Side-chain preferences of a nanobody designed against an ascovirus endonuclease

The nanobody covered a largely helical surface, edged by short strands and loops, on the 13 kDa GIY-YIG-like endonuclease of an ascovirus. This surface mixed hydrophobic side chains with histidines and basic residues. All structures and binding outcomes described here came from computation, not measurement.

Target sequence: MADKNGWKLYMIQMVNGNIYTGASKDVERRFKMHCSGRGAKCLRGAQGLRLIWTSDETFTKSEALSLEYRLKRACDHHAKLIVSYCRPKDVRAFLSMTRKERSEMLKMKAAE

Starting nanobody sequence: EVQLVESGGGLVQAGGSLRLSCVASGITIRNNDMAWYRQPPGNERDWVATILFELLFYADSVKGRFTVSRDNAKNTLYLQMNSLEPEDTATYYCWDYVNDIWGQGTLVTVSS

A model of the two together, with the target as the first chain:
Amino acid sequence: MADKNGWKLYMIQMVNGNIYTGASKDVERRFKMHCSGRGAKCLRGAQGLRLIWTSDETFTKSEALSLEYRLKRACDHHAKLIVSYCRPKDVRAFLSMTRKERSEMLKMKAAE
Amino acid sequence: EVQLVESGGGLVQAGGSLRLSCVASGITIRNNDMAWYRQPPGNERDWVATILFELLFYADSVKGRFTVSRDNAKNTLYLQMNSLEPEDTATYYCWDYVNDIWGQGTLVTVSS
Repeated sequence: MADKNGWKLYMIQMVNGNIYTGASKDVERRFKMHCSGRGAKCLRGAQGLRLIWTSDETFTKSEALSLEYRLKRACDHHAKLIVSYCRPKDVRAFLSMTRKERSEMLKMKAAE
Repeated sequence: EVQLVESGGGLVQAGGSLRLSCVASGITIRNNDMAWYRQPPGNERDWVATILFELLFYADSVKGRFTVSRDNAKNTLYLQMNSLEPEDTATYYCWDYVNDIWGQGTLVTVSS
């Protein structure tokens, strides 16, 4: 049985530029927790947190956690910036792209 | 052979300015996705700034002080660093995303 109850992926940029990837059923509430210092340990003490992306897709909890792991391990900082700008509708497709394909998608988006 | 060569680092007093250069050979940087990173002594590399096609992104800690630009005729990426602080002390690297090529780095030391 798949749980389709609205898990989303998101990205937060810290002041030093590092990008935190997460998954949550309620991204706004989770982001508030991060901003107040009650969230993830790596974000505590950080100032000026910015929510730079939330997925348009929703996922089951299992899917969201799996995709979160893949985003953390397979996407460098540059790829995460591309996600925040291009806002791909299909996260799995993005994860399968090469660096060159991601760069071409970005250039096409920027030329719009 | 693709190479990136940084230069322009040195010792500067706090409040001062430096301009770093990254000369590319074997690739044309006009359309490339590129970035500046820095590695403070004894620490991991931190993101500083990214140029995606014509889009510019900066770490919050350097916004308003650092500016990225390109000179396509010289195939060179620049980092203009103003209002330098001791916390900006690091080896600065340029990076080409598609080819995953790093320069050798140039050391910037900011004294109080």

Residues were numbered sequentially along each chain, not by an antibody scheme. Initially, the binder's CDR1 loop met target His78, Ser103 and Lys107, CDR2 lay over target Leu81, Tyr85 and Leu106, and CDR3 reached target His78, Ile82 and Arg99. A script chose the edits and applied them to the current lead, which at first was the starting design.

Round 1. The edit p.Asp100Asn left the ranking about level, and the current lead stayed. In CDR3, Asp100 had formed a salt bridge with target Arg99. The similarly sized but neutral asparagine still rested against that arginine, suggesting that the charge pairing added little.

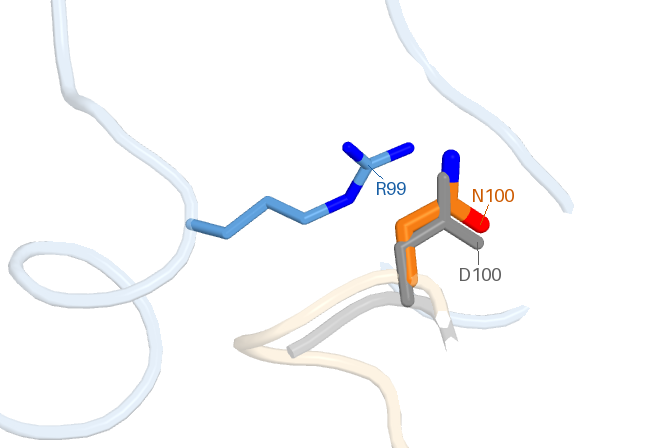
The p.Asp100Asn edit beside target Arg99, with the old side chain gray, the new one orange and the target blue. Here and below, any dashes link polar atoms that lie close in one sampled model; the discussion ignores those that don't recur across predictions.

Round 2. Together, p.Asn31Gln and p.Phe53Val gave a better predicted binder, which became the current lead. In CDR1, position 31 went from a backbone hydrogen bond with target Lys107 to a glancing contact. In CDR2, valine kept phenylalanine's contacts with target Lys107 and Ala110 and added Leu106. The compact side chain may have fitted this helix better, but neither edit was tested alone.

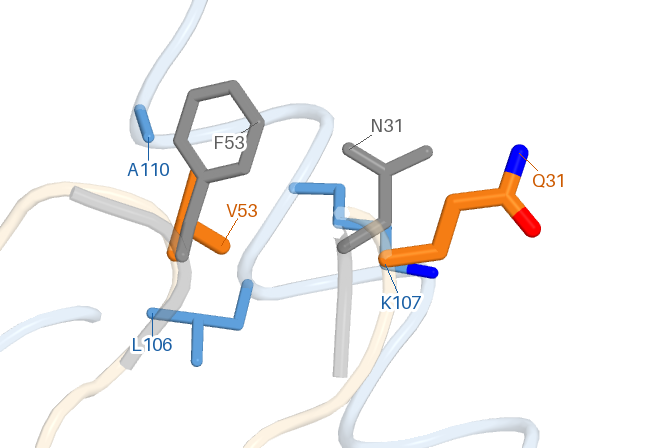
The p.Phe53Val and p.Asn31Gln edits with target Leu106, Lys107 and Ala110.

Round 3. The variant carrying p.Leu52Tyr, p.Leu55Glu and p.Asp100Gly ranked far lower and was dropped. In CDR2, Leu52 had touched target His78, Leu81, Ile82 and Leu106, and Leu55 had touched Tyr85. Added bulk and charge plausibly disturbed this largely nonpolar patch, while glycine removed the partner of target Arg99, but the variant could not be placed reliably.

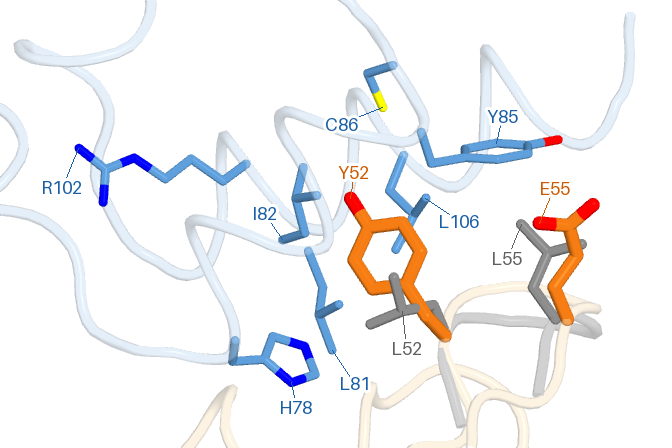
The p.Leu52Tyr and p.Leu55Glu edits, overlaid on the earlier pose, near target His78, Leu81, Tyr85 and Leu106.

Round 4. Combining p.Val53Ile with p.Tyr97Phe made no appreciable difference, and neither was kept. Binder Ile53 touched target Leu106 and Lys107 but not Ala110. In CDR3, Phe97 preserved tyrosine's contacts with target His78, Ile82 and Arg99, including a backbone hydrogen bond that needed no hydroxyl.

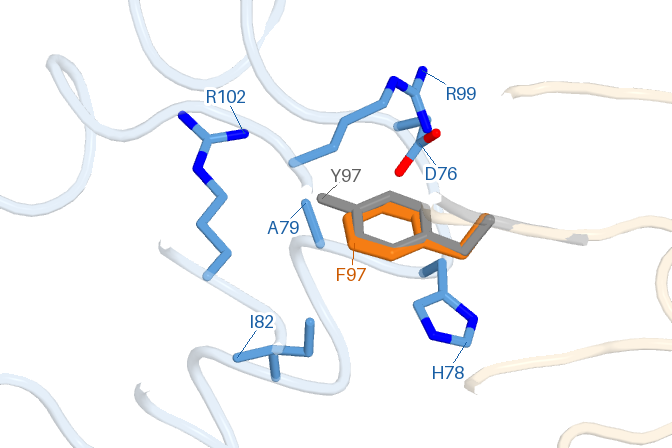
The p.Tyr97Phe edit among target His78, Ile82 and Arg99.

Round 5. With p.Val53Ile and p.Asp100Gly, the design ranked lower and was set aside. Isoleucine retained valine's contacts, whereas glycine lost the salt bridge and scarcely reached target Arg99. Given round 1, lost packing seemed a likelier cause than lost charge, although glycine could also have loosened the loop.

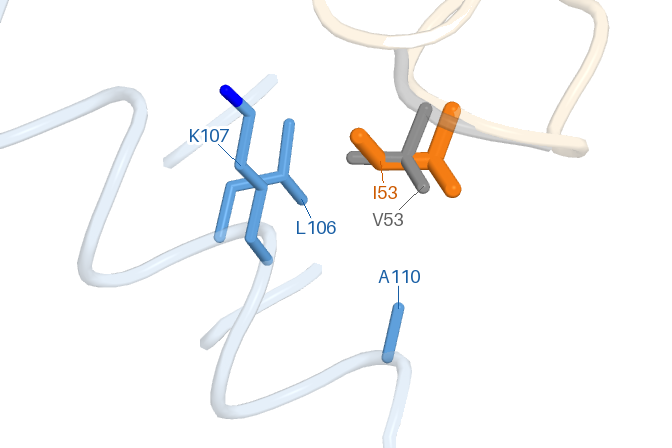
The p.Val53Ile edit against target Leu106, Lys107 and Ala110.

Round 6. The pair p.Asp33Ser and p.Leu52Pro produced a poorer predicted binder and was discarded. Asp33 in CDR1 had lain against target His78 and hydrogen-bonded to Ser103. Serine may have been too short to do both, and proline may have distorted CDR2, but no dependable pose emerged to show either.

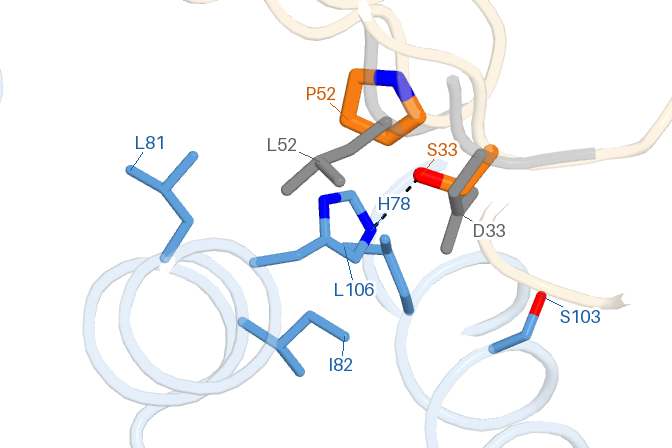
The p.Asp33Ser and p.Leu52Pro edits with target His78, Leu81, Ser103 and Leu106.

Round 7. On its own, p.Phe57Thr ranked higher and was carried forward. Both residues at this CDR2 position touched target Leu81, while binder Leu52 lost its contact with target Ile82. An aromatic ring was evidently dispensable here, though the contacts did not explain the gain.

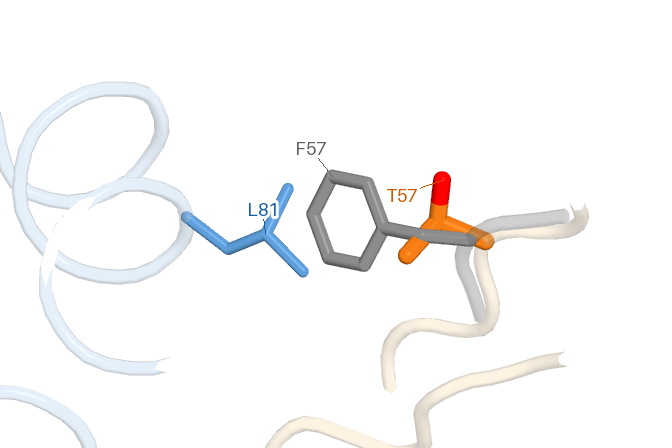
The p.Phe57Thr edit beside target Leu81.

Round 8. At the same position, p.Thr57Leu yielded a poorer predicted binder, so threonine stayed. Leucine made no lasting target contact, binder Thr50 and Leu52 came away from target Leu81, and binder Val53 left Leu106. New backbone hydrogen bonds to target Val15 and Lys107 apparently did not compensate in this background.

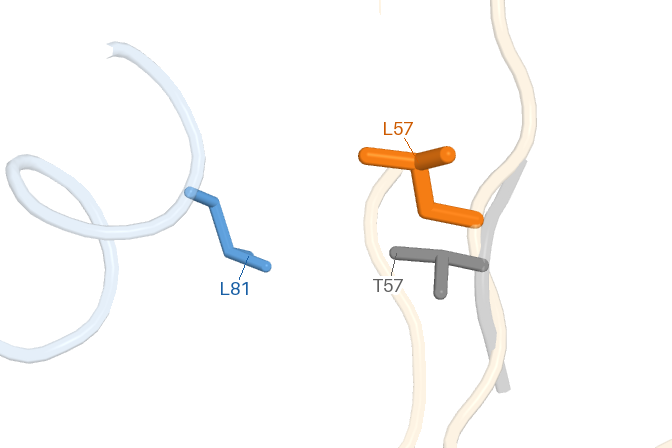
The p.Thr57Leu edit beside target Leu81.

Round 9. Introducing p.Asp33Gln and p.Leu52Glu gave a far poorer predicted binder, which was not kept. Binder Asp33 had hydrogen-bonded to target His78 and Ser103, and Leu52 had touched target His78, Leu81 and Leu106. The new pose was uncertain, but lengthening the polar residue and placing a carboxylate among leucines were both plausible costs.

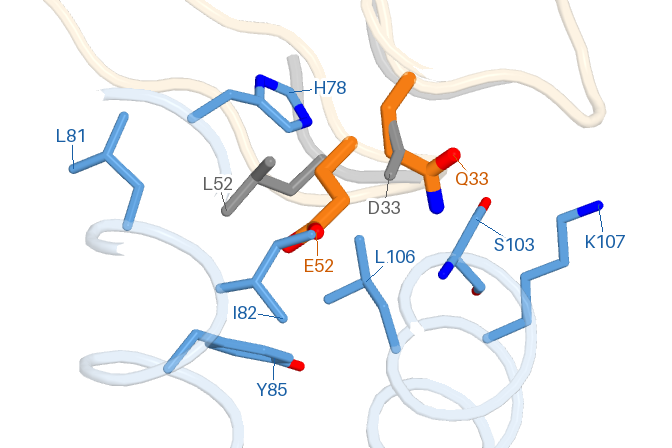
The p.Leu52Glu and p.Asp33Gln edits, overlaid on the earlier pose, near target His78, Leu81, Ser103 and Leu106.

Round 10. Tried alone, p.Tyr97Phe ranked far lower, leaving the current lead unchanged. The ring kept its contacts and added target Arg102, while binder Leu52 lost target Leu81 and backbone hydrogen bonds formed elsewhere. These shifts did not account for so large a fall, and the contrast with round 4 suggested a dependence on the surrounding sequence.

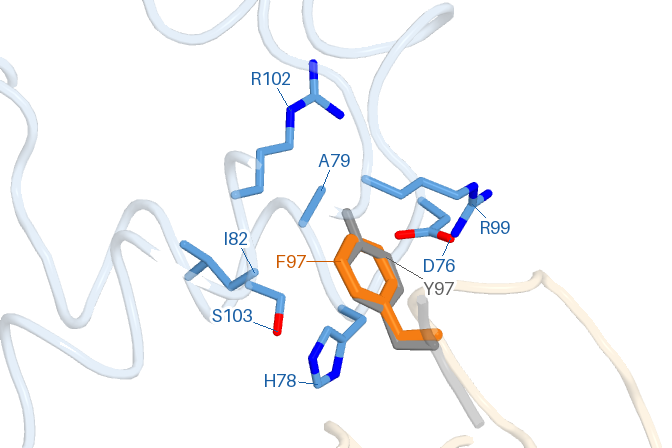
The p.Tyr97Phe edit among target His78, Ile82, Arg99 and Arg102.

Round 11. A design with p.Arg30Ser, p.Thr57Leu and p.Asp100Asn ranked higher and became the current lead. Position 30 in CDR1 had no persistent target contact before or after, Leu57 gave up target Leu81, and Asn100 touched target Arg99 without a salt bridge. Elsewhere, framework Tyr37 gained a hydrogen bond to target His77, and binder Leu52 exchanged target His78 and Leu81 for Lys107. Removing an arginine may have eased the approach to a basic surface, but that edit was never isolated.

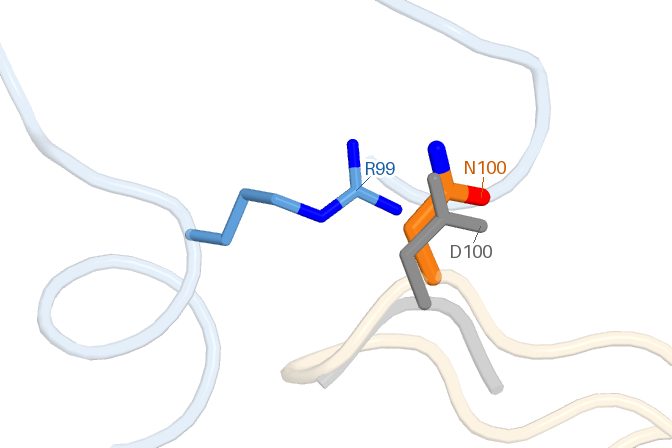
The p.Asp100Asn edit beside target Arg99.

Round 12. Pairing p.Trp95Tyr with p.Tyr97Phe made a better predicted binder, and both were retained. In CDR3, Trp95 had leaned on target His78, whereas tyrosine hydrogen-bonded to target Asp76 and Arg99. Binder Phe97 traded target Ser103 for Asp76. A hydroxyl can both donate and accept hydrogen bonds, which may have suited Tyr95 to its oppositely charged partners, though the gain belonged to the two edits jointly.

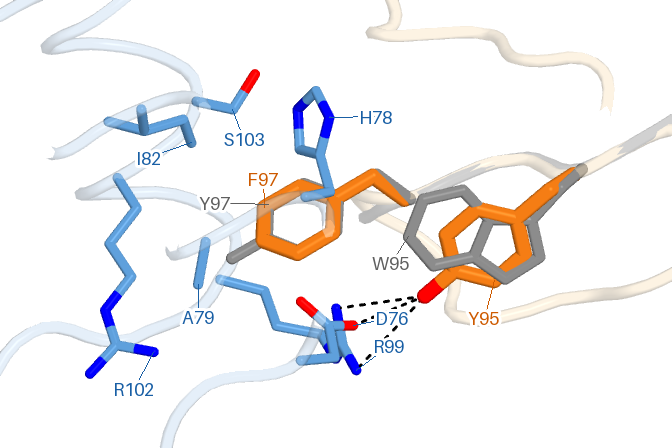
The p.Trp95Tyr and p.Tyr97Phe edits with target Asp76, His78, Ile82 and Arg99.

Round 13. The single edit p.Leu52Gln ranked far lower and was rejected. Leucine had rested on target Leu106 and Lys107. With glutamine, the binder adopted a different pose, in which this residue hydrogen-bonded to target His77 and touched Leu81. The earlier arrangement therefore seemed to rely on leucine's nonpolar packing.

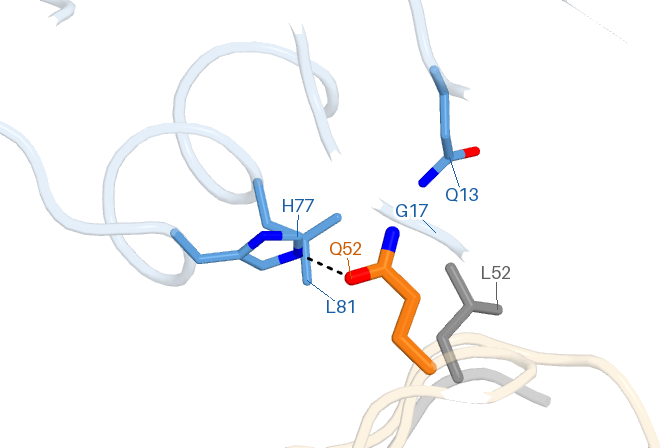
The p.Leu52Gln edit, with the old binder overlaid on the new pose, near target Gln13, Gly17, His77 and Leu81.

Round 14. The edits p.Leu55Arg and p.Asn100Asp resulted in a far poorer predicted binder and were dropped. Binder Leu55 had spanned target Tyr85, Leu106 and Ala110, but arginine kept only Tyr85. The salt bridge to target Arg99 returned, while binder Asp33 lost target Ser103. Since aspartate and asparagine had ranked alike in round 1, the arginine was the likelier cause.

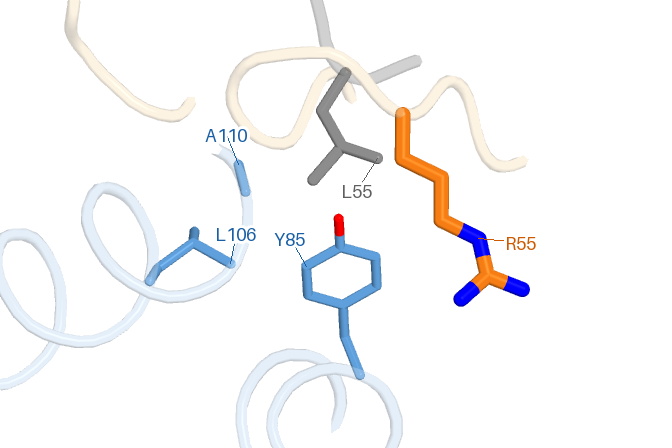
The p.Leu55Arg edit with target Tyr85, Leu106 and Ala110.

Round 15. With p.Leu52Pro and p.Tyr95Gly, the design ranked far lower, and the current lead stood. No trustworthy pose was obtained. Proline probably disrupted packing against target Leu106 and Lys107, and glycine had no side chain to reach target Asp76 and Arg99.

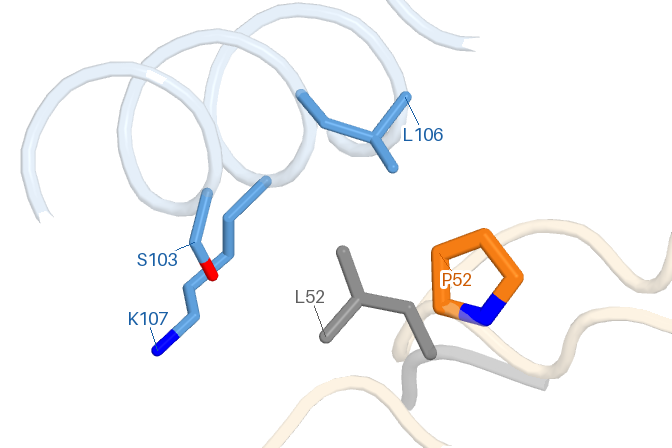
The p.Leu52Pro edit, overlaid on the earlier pose, near target Ser103, Leu106 and Lys107.

Round 16. In CDR1, p.Gln31Asn and p.Asp33Asn made a much poorer predicted binder and were not adopted. Binder Gln31 had formed a backbone hydrogen bond with target Lys107, and Asp33 had bonded to target His78 and Ser103. The variant's placement was unresolved. Because the starting design had accommodated Asn31, losing the carboxylate was the more plausible explanation.

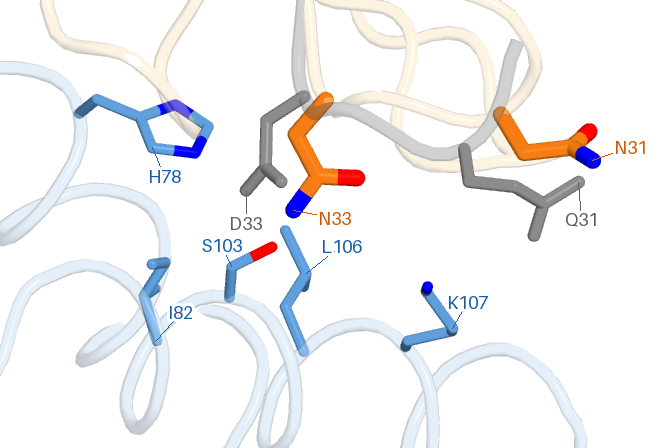
The p.Asp33Asn and p.Gln31Asn edits, overlaid on the earlier pose, near target His78, Ser103 and Lys107.

Round 17. The p.Tyr95Lys variant ranked far lower and was discarded. Lysine lost tyrosine's hydrogen bonds to target Asp76 and Arg99 and found no stable partner, while binder Phe97 lost its packing against target Ile82 and Arg99. A flexible, positive side chain may have been repelled by the arginine.

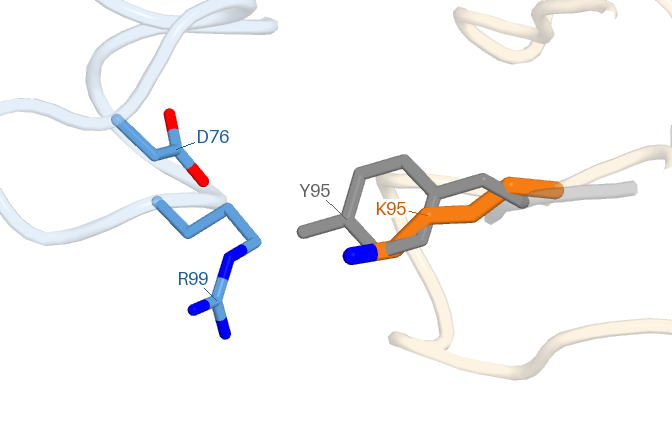
The p.Tyr95Lys edit with target Asp76 and Arg99.

The best design overall came from round 12 and carried p.Arg30Ser, p.Asn31Gln, p.Phe53Val, p.Phe57Leu, p.Trp95Tyr, p.Tyr97Phe and p.Asp100Asn. It ranked far higher than the starting nanobody, and its interface was predicted with confidence.

Final nanobody sequence: EVQLVESGGGLVQAGGSLRLSCVASGITISQNDMAWYRQPPGNERDWVATILVELLLYADSVKGRFTVSRDNAKNTLYLQMNSLEPEDTATYYCYDFVNNIWGQGTLVTVSS

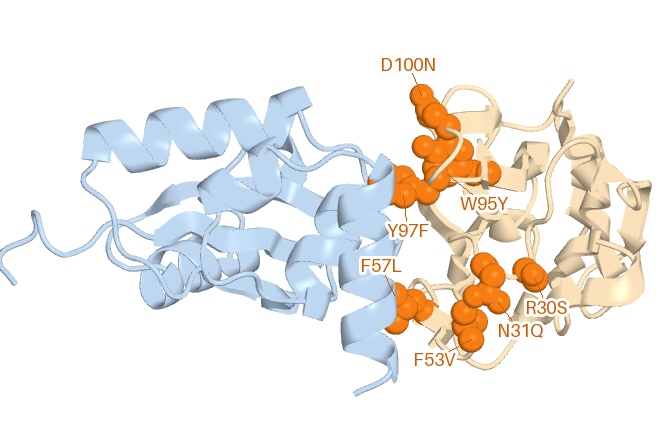
The whole final complex, with the target pale blue, the binder pale orange and side chains that differ from the start as orange spheres.

Against this target, the predictions favored leucines at binder positions 52 and 55, covering the patch around target Tyr85, Leu106 and Ala110. They also favored well-placed polar groups: Asp33 facing target His78 and Ser103, although it was only ever replaced alongside other edits, and Tyr95 linking target Asp76 and Arg99. An aromatic ring at binder position 97 covered target His78, Ile82 and Arg99, and position 100 appeared to need a side chain against Arg99 more than a charge. The framework extended the interface, with Tyr37 and Trp47 at target His77, and Asp60 and Ser61 at target Val15.

The predictions disfavored glutamine at binder position 52 and lysine at 95, each tested alone. They also disfavored combinations that put proline, tyrosine or glutamate at 52, a charge at 55, a neutral residue at 33, or glycine at 95 or 100. Binder Leu57 and Phe97 each ranked lower alone yet entered the best design with other edits, so the predictions supported them only in that context.